Nanobody variants against a Megamonas hypermegale helix-turn-helix protein

Target, a helix-turn-helix domain-containing protein from Megamonas hypermegale (possibly a single domain): MIHKIDNKALGTKISCFRRLKGYTQAQLAERTGVSLSYIAKIESGLVSNCVSLPVVNDIAKELDISIDDLVDSNKKIIMG

Starting nanobody, numbered sequentially along the chain: EVQLVESGGGLVQAGGSLRLSCVASGITVSSSALAWYRQPPGNERDWVATIYRGISNYADSVKGRFTVSRDNAKNTLYLQMNSLEPEDTATYYCWDAGNDIWGQGTLVTVSS

Predicted starting complex, target first:
Amino acid sequence: MIHKIDNKALGTKISCFRRLKGYTQAQLAERTGVSLSYIAKIESGLVSNCVSLPVVNDIAKELDISIDDLVDSNKKIIMG
Amino acid sequence: EVQLVESGGGLVQAGGSLRLSCVASGITVSSSALAWYRQPPGNERDWVATIYRGISNYADSVKGRFTVSRDNAKNTLYLQMNSLEPEDTATYYCWDAGNDIWGQGTLVTVSS
């Protein structure tokens, strides 16, 4: 069984925690070393591929949360 | 099963106040990342406020007027809304970030 991260759910979680921290998308992009347009695509769930684990980890570190807060939930996401 | 049930919406005059409640089951409110969103008629859902581990933040449009809080004994999230404006008219939803679960929403209508 391959677990895939729901890009929409991931994006909503990142937006939520970024806003809790008080960062703009531009500030998060700067601090994590990715482009502003990529942060915007991530948060909107519009990335065509899975967001890489290094990028997710850097975002989690910058937002002072665990990677599990972004990718792990109490229910599994089933992909076909 | 995680469930979130919002209540407390209604019709209120501009300048008035309402308190919304979100009763949770299947999660512990005190340890969960929880948020309020709102969807104005005919528009997309907008972020209002988030609370997690004693830290909270708010959308600029509601800062100073809205306060998010929790009652851990009742496992309930609240949104206190003061100085309401017609632009605050929306269906308000609570959201559990950990499980990506939304409540059914409660309608707030602010008349001028």

All structures and binding changes here were computed from predicted interfaces, and none was measured.

Variant 1. Adding S to R at position 56 and D to R at position 100 was predicted to make binding far weaker. Binder S56 in CDR2 had only grazed target L20, and D100 in CDR3 had grazed target A9. The variant could not be placed reliably, and neither arginine could be singled out. The starting sequence remained the working design.

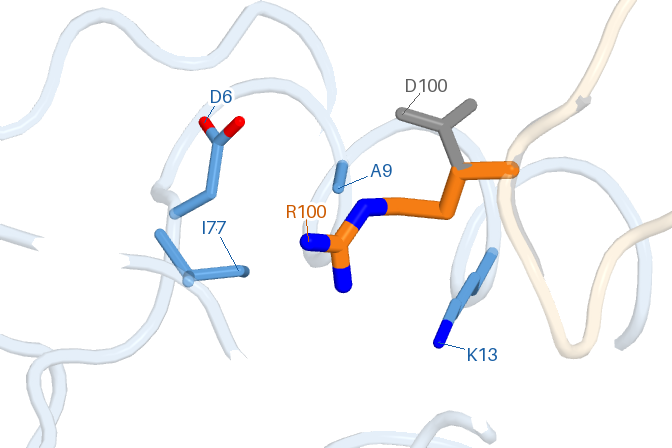
D to R at position 100, overlaid on the earlier pose near target D6, A9, K13 and I77, with the old side chain gray, the new orange and target residues blue. These views use one predicted model apiece and draw its polar contacts as dashes; the text follows the consensus of the predictions, so the two can differ.

Variant 2. The binder was modified by S to T at position 56, and its predicted affinity held about steady. Threonine kept the hydroxyl, added a methyl group and brushed target L20 just as serine had. The working design retained serine.

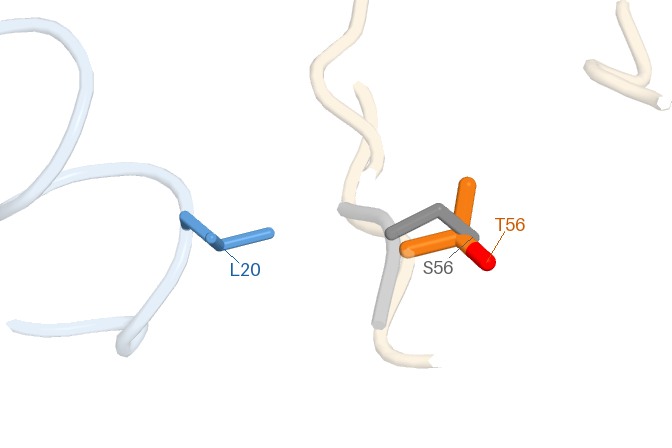
S to T at position 56, beside target L20.

Variant 3. For N to I at position 57 together with G to W at position 98, the computed binding outcome was a loss. Binder N57 in CDR2 had hydrogen-bonded to the backbone of target R19 and rested against L20, while G98 in CDR3 had skimmed target K13 and N74. Isoleucine's side chain could not supply that bond, and tryptophan added considerable bulk. Either might have mattered, but no dependable pose emerged, and both were dropped.

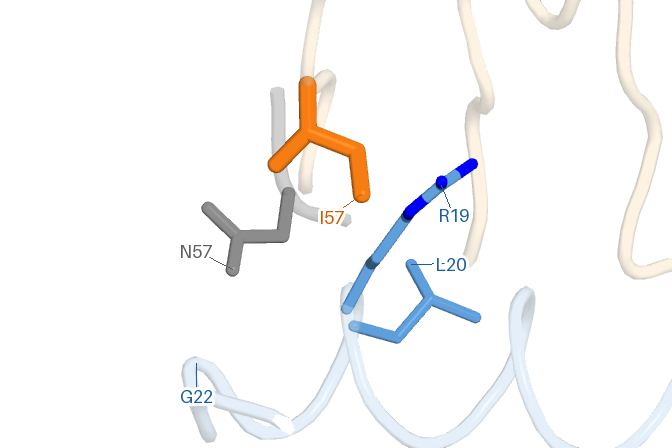
N to I at position 57, near target R19, L20 and G22.

Variant 4. Predicted affinity following Y to E at position 58 turned out higher. Neither the aromatic ring nor the acid at this CDR2 position touched the target consistently, so contacts did not explain the gain. E58 entered the working design.

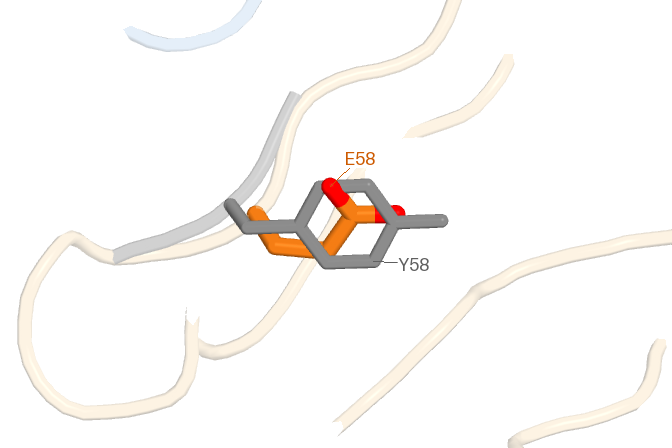
Y to E at position 58, with no target residue close enough to draw.

Variant 5. Introduced into the working design, D to E at position 100 produced essentially no net change in modelled binding. Binder D100 had sat near the like-charged target D6. The longer glutamate lay against target A9 and K13 and formed a salt bridge with K13, while binder G98 gained a backbone hydrogen bond to target N74. These additions brought no evident benefit, and D100 stayed.

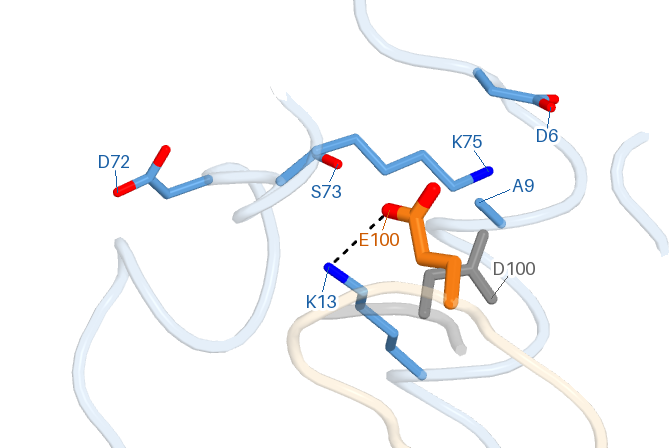
D to E at position 100, near target D6, A9, K13, D72, S73 and K75.

Variant 6. The predicted consequence of A to N at position 97 was greatly weakened binding. Binder A97 in CDR3 had hydrogen-bonded through its backbone to target K13. Asparagine left no trustworthy pose, perhaps because a polar amide suited this spot poorly. It was discarded.

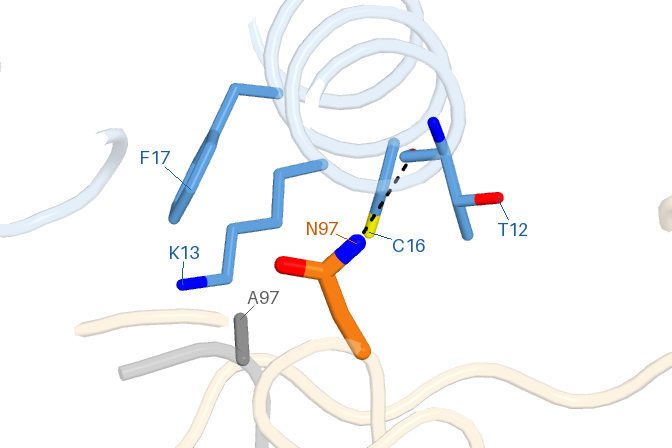
A to N at position 97, near target T12, K13, C16 and F17.

Variant 7. Adding A to E at position 97 was expected to make binding much weaker. Glutamate preserved the backbone bond, packed against target K13 and F17 and formed a salt bridge with K13, but binder Y52 lost its hydrogen bond to target D69. The cost of holding a charge beside the F17 ring may have outweighed the salt bridge. Alanine was retained.

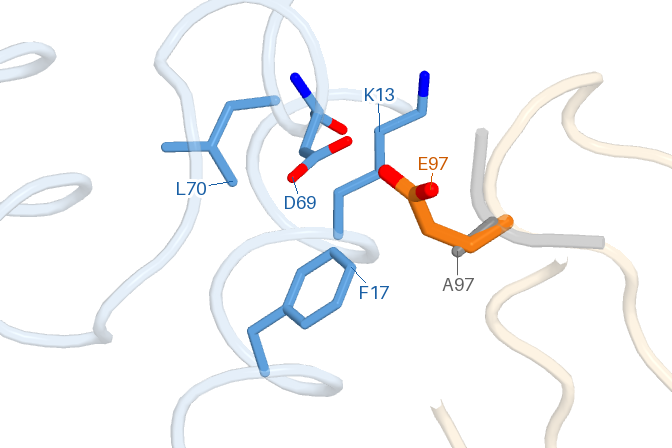
A to E at position 97, near target K13, F17, D69 and L70.

Variant 8. With Y to G at position 52 and N to K at position 99, predicted affinity fell sharply. Binder Y52 in CDR2 had lain against target F17, I65 and D69 and hydrogen-bonded to D69, whereas N99 in CDR3 had scarcely reached target D72 and S73. No reliable pose was found. Losing the ring was a plausible cause, though the lysine's effect could not be separated. Neither was kept.

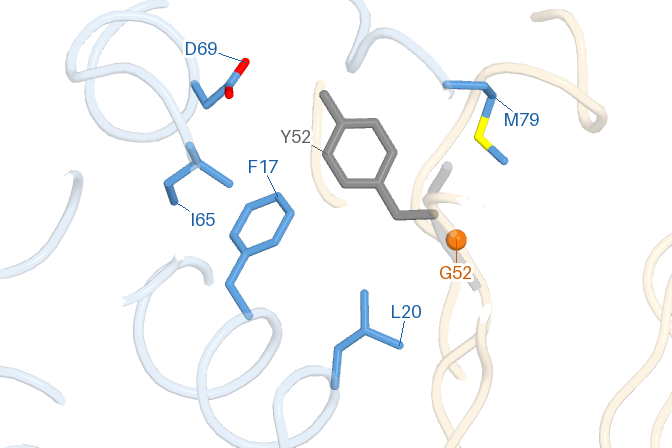
Y to G at position 52, near target F17, L20, I65, D69 and M79.

Variant 9. Relative to the working design, the modelled binding outcome for G to D at position 98 was a large loss. Glycine had lightly touched target K13, D72 and S73. Aspartate gave no dependable pose, possibly because it brought negative charge toward the acidic target D69. Glycine stayed.

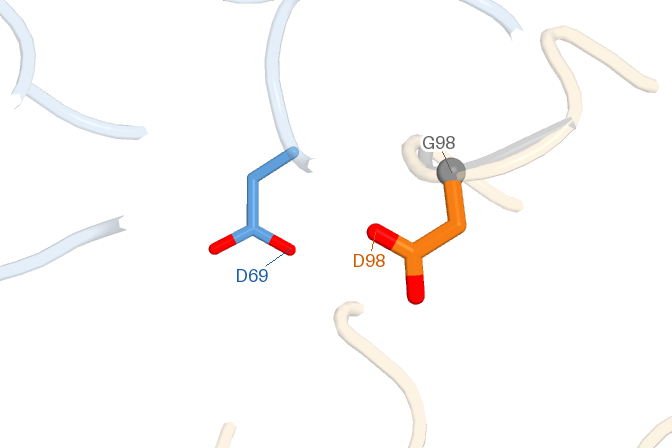
G to D at position 98, overlaid on the earlier pose near target D69.

Variant 10. Computed affinity following G to W at position 98, this time alone, came out lower. Where glycine had made only glancing contact, tryptophan packed against target F17 and D69, and binder D100 settled against target A9. However, binder Y52 lost its hydrogen bond to D69, suggesting that the large ring intruded on a surface the tyrosine already used. The replacement was set aside.

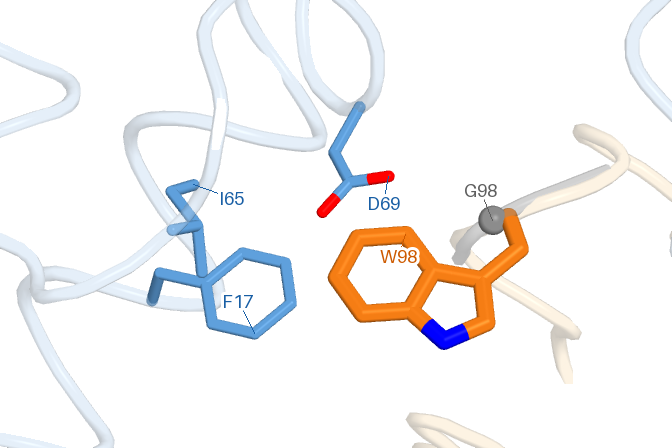
G to W at position 98, near target F17, I65 and D69.

Variant 11. Placed in the working design, S to A at position 56 produced a predicted loss in binding. Both residues only brushed target L20, so contacts offered no explanation. Since threonine had been tolerated, the hydroxyl may have helped the loop's shape or solvation. Serine remained.

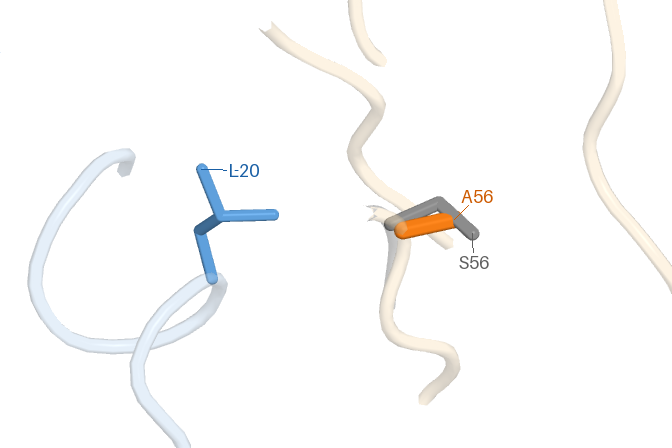
S to A at position 56, beside target L20.

Variant 12. The modelled consequence of Y to Q at position 52 with R to F at position 53 was much weaker binding. Binder R53 in CDR2 had no lasting target contact, while Y52 had engaged target F17, I65 and D69. Glutamine could form hydrogen bonds but lacked the ring's packing surface. The pose was uncertain and the replacements were not separated, so this explanation stayed tentative. Both were dropped.

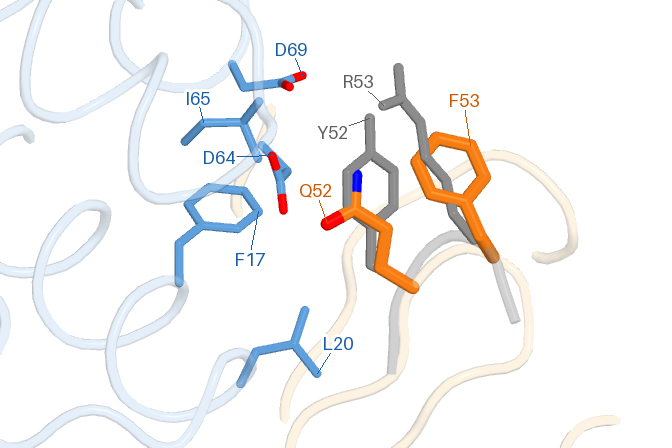
Y to Q at position 52 and R to F at position 53, overlaid on the earlier pose near target F17, L20, D64, I65 and D69.

Variant 13. Adding Y to S at position 52 and G to D at position 98 was predicted to weaken binding greatly. Serine was probably too short to reproduce tyrosine's contacts with target F17, I65 and D69, and no reliable pose emerged. Because the aspartate had already caused a large loss alone, this said little about position 52. The working design was unchanged.

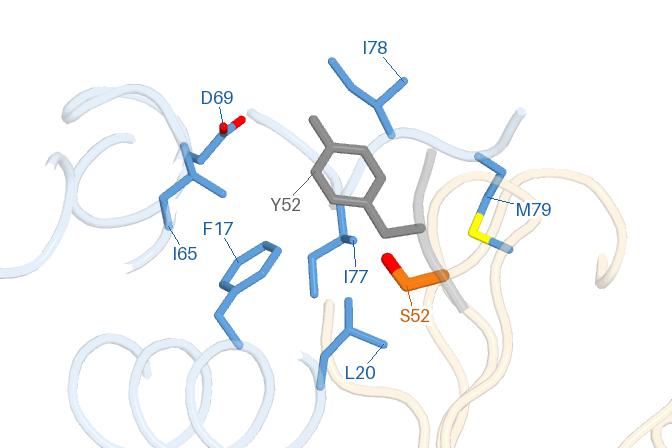
Y to S at position 52, near target F17, L20, I65, D69, I77, I78 and M79.

Variant 14. The binder was altered by A to L at position 33, and its computed affinity fell. Alanine in CDR1 had rested against target F17. Leucine reached C16 as well, but the pose shifted and binder W95 lost its packing against target K13. The space seemed too tight for leucine, and alanine was kept.

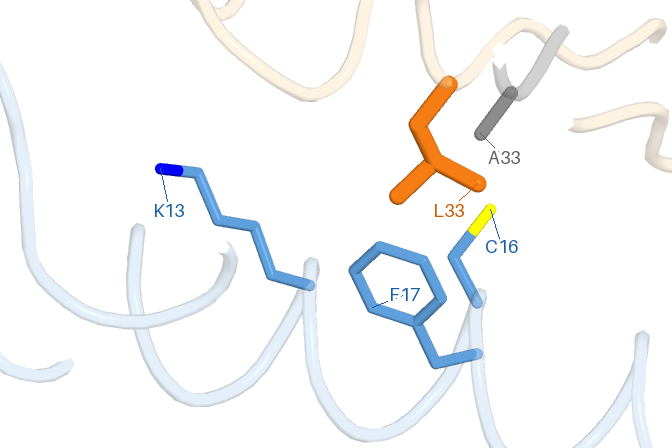
A to L at position 33, near target K13, C16 and F17.

Variant 15. For A to V at position 97, the predicted binding outcome was a gain. Valine kept the backbone bond to target K13 and added packing against K13 and F17, while binder R53 gained a hydrogen bond to the backbone of target D64. Given the losses with asparagine and glutamate, a compact nonpolar group appeared to suit the lysine's aliphatic stem and the phenyl ring. V97 joined E58 in the working design.

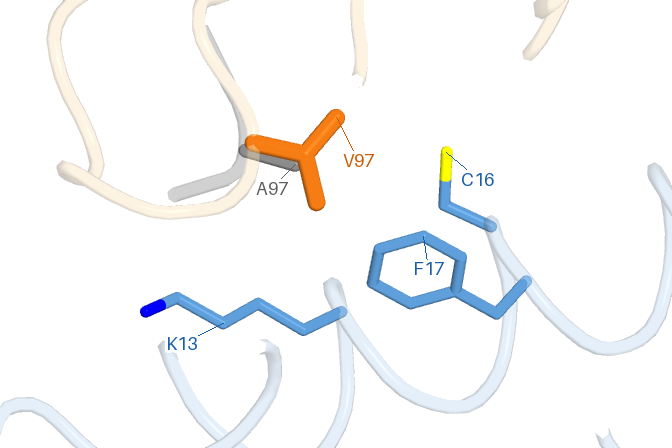
A to V at position 97, near target K13, C16 and F17.

Variant 16. Modelled affinity following I to L at position 55 and G to R at position 98 turned out higher. Leucine in CDR2 lay against target L20 as isoleucine had. Arginine kept the backbone bond that glycine by then made to target K13, packed and formed salt bridges with target D68 and D69, and hydrogen-bonded to the D68 backbone. Charge pairing seemed the likelier source of the gain, although neither replacement was tried alone. Both were carried forward.

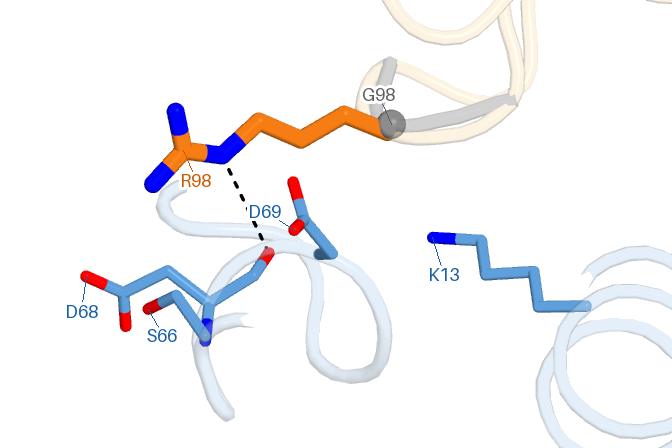
G to R at position 98, near target K13, S66, D68 and D69.

Variant 17. Introduced into the working design, R to Y at position 98 produced a large loss in predicted binding. Tyrosine packed against target K13, F17 and D69 and hydrogen-bonded to D69, but the salt bridges and the backbone bonds with K13 and D68 disappeared. The pose moved, and binder Y52 left target I65. A neutral ring was apparently a poor substitute for a flexible cation at this acidic patch, so R98 stayed.

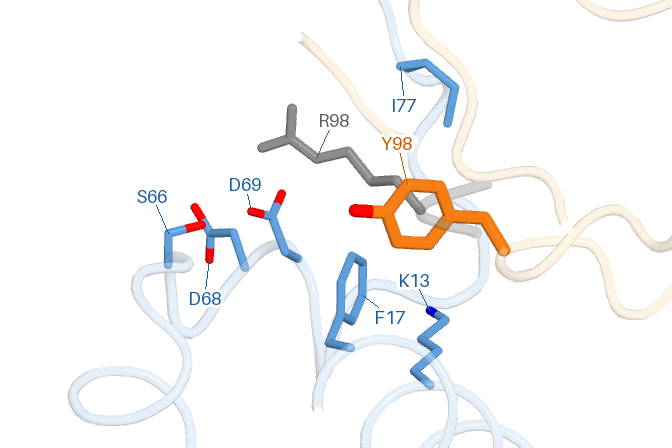
R to Y at position 98, near target K13, F17, S66, D68, D69 and I77.

The best design overall was variant 16, carrying L55, E58, V97 and R98. It had a confidently modelled interface and was predicted to bind far better than the start.

Final sequence: EVQLVESGGGLVQAGGSLRLSCVASGITVSSSALAWYRQPPGNERDWVATIYRGLSNEADSVKGRFTVSRDNAKNTLYLQMNSLEPEDTATYYCWDVRNDIWGQGTLVTVSS

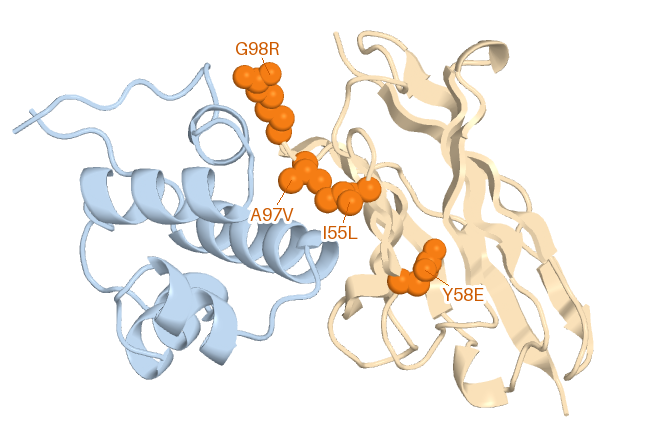
The final complex, with the target pale blue, the binder pale orange and side chains that differ from the start as orange spheres.

The predictions favored largely nonpolar cover for the target's helical face at T12, K13, C16, F17 and L20. Binder W95, T50 and L55 contributed to it, along with a small residue at position 33 and a compact hydrophobic one at 97, both against target F17. Binder W47 rested on target R19, and N57 bonded to that residue's backbone. Binder Y52 linked target F17 and I65 with D69, though it was only ever replaced alongside another residue.

At target D68 and D69, the predictions favored a long, positively charged side chain from binder position 98, with R53 bonding to the nearby target D64 backbone. They also preferred a small hydroxyl-bearing residue at 56 and, for unexplained reasons, glutamate at 58. They disfavored extra bulk at 33, polar or acidic groups at 97, and acidic or aromatic groups at 98. New salt bridges to target K13 did not by themselves improve predicted binding, nor did extra packing that came at the expense of existing contacts.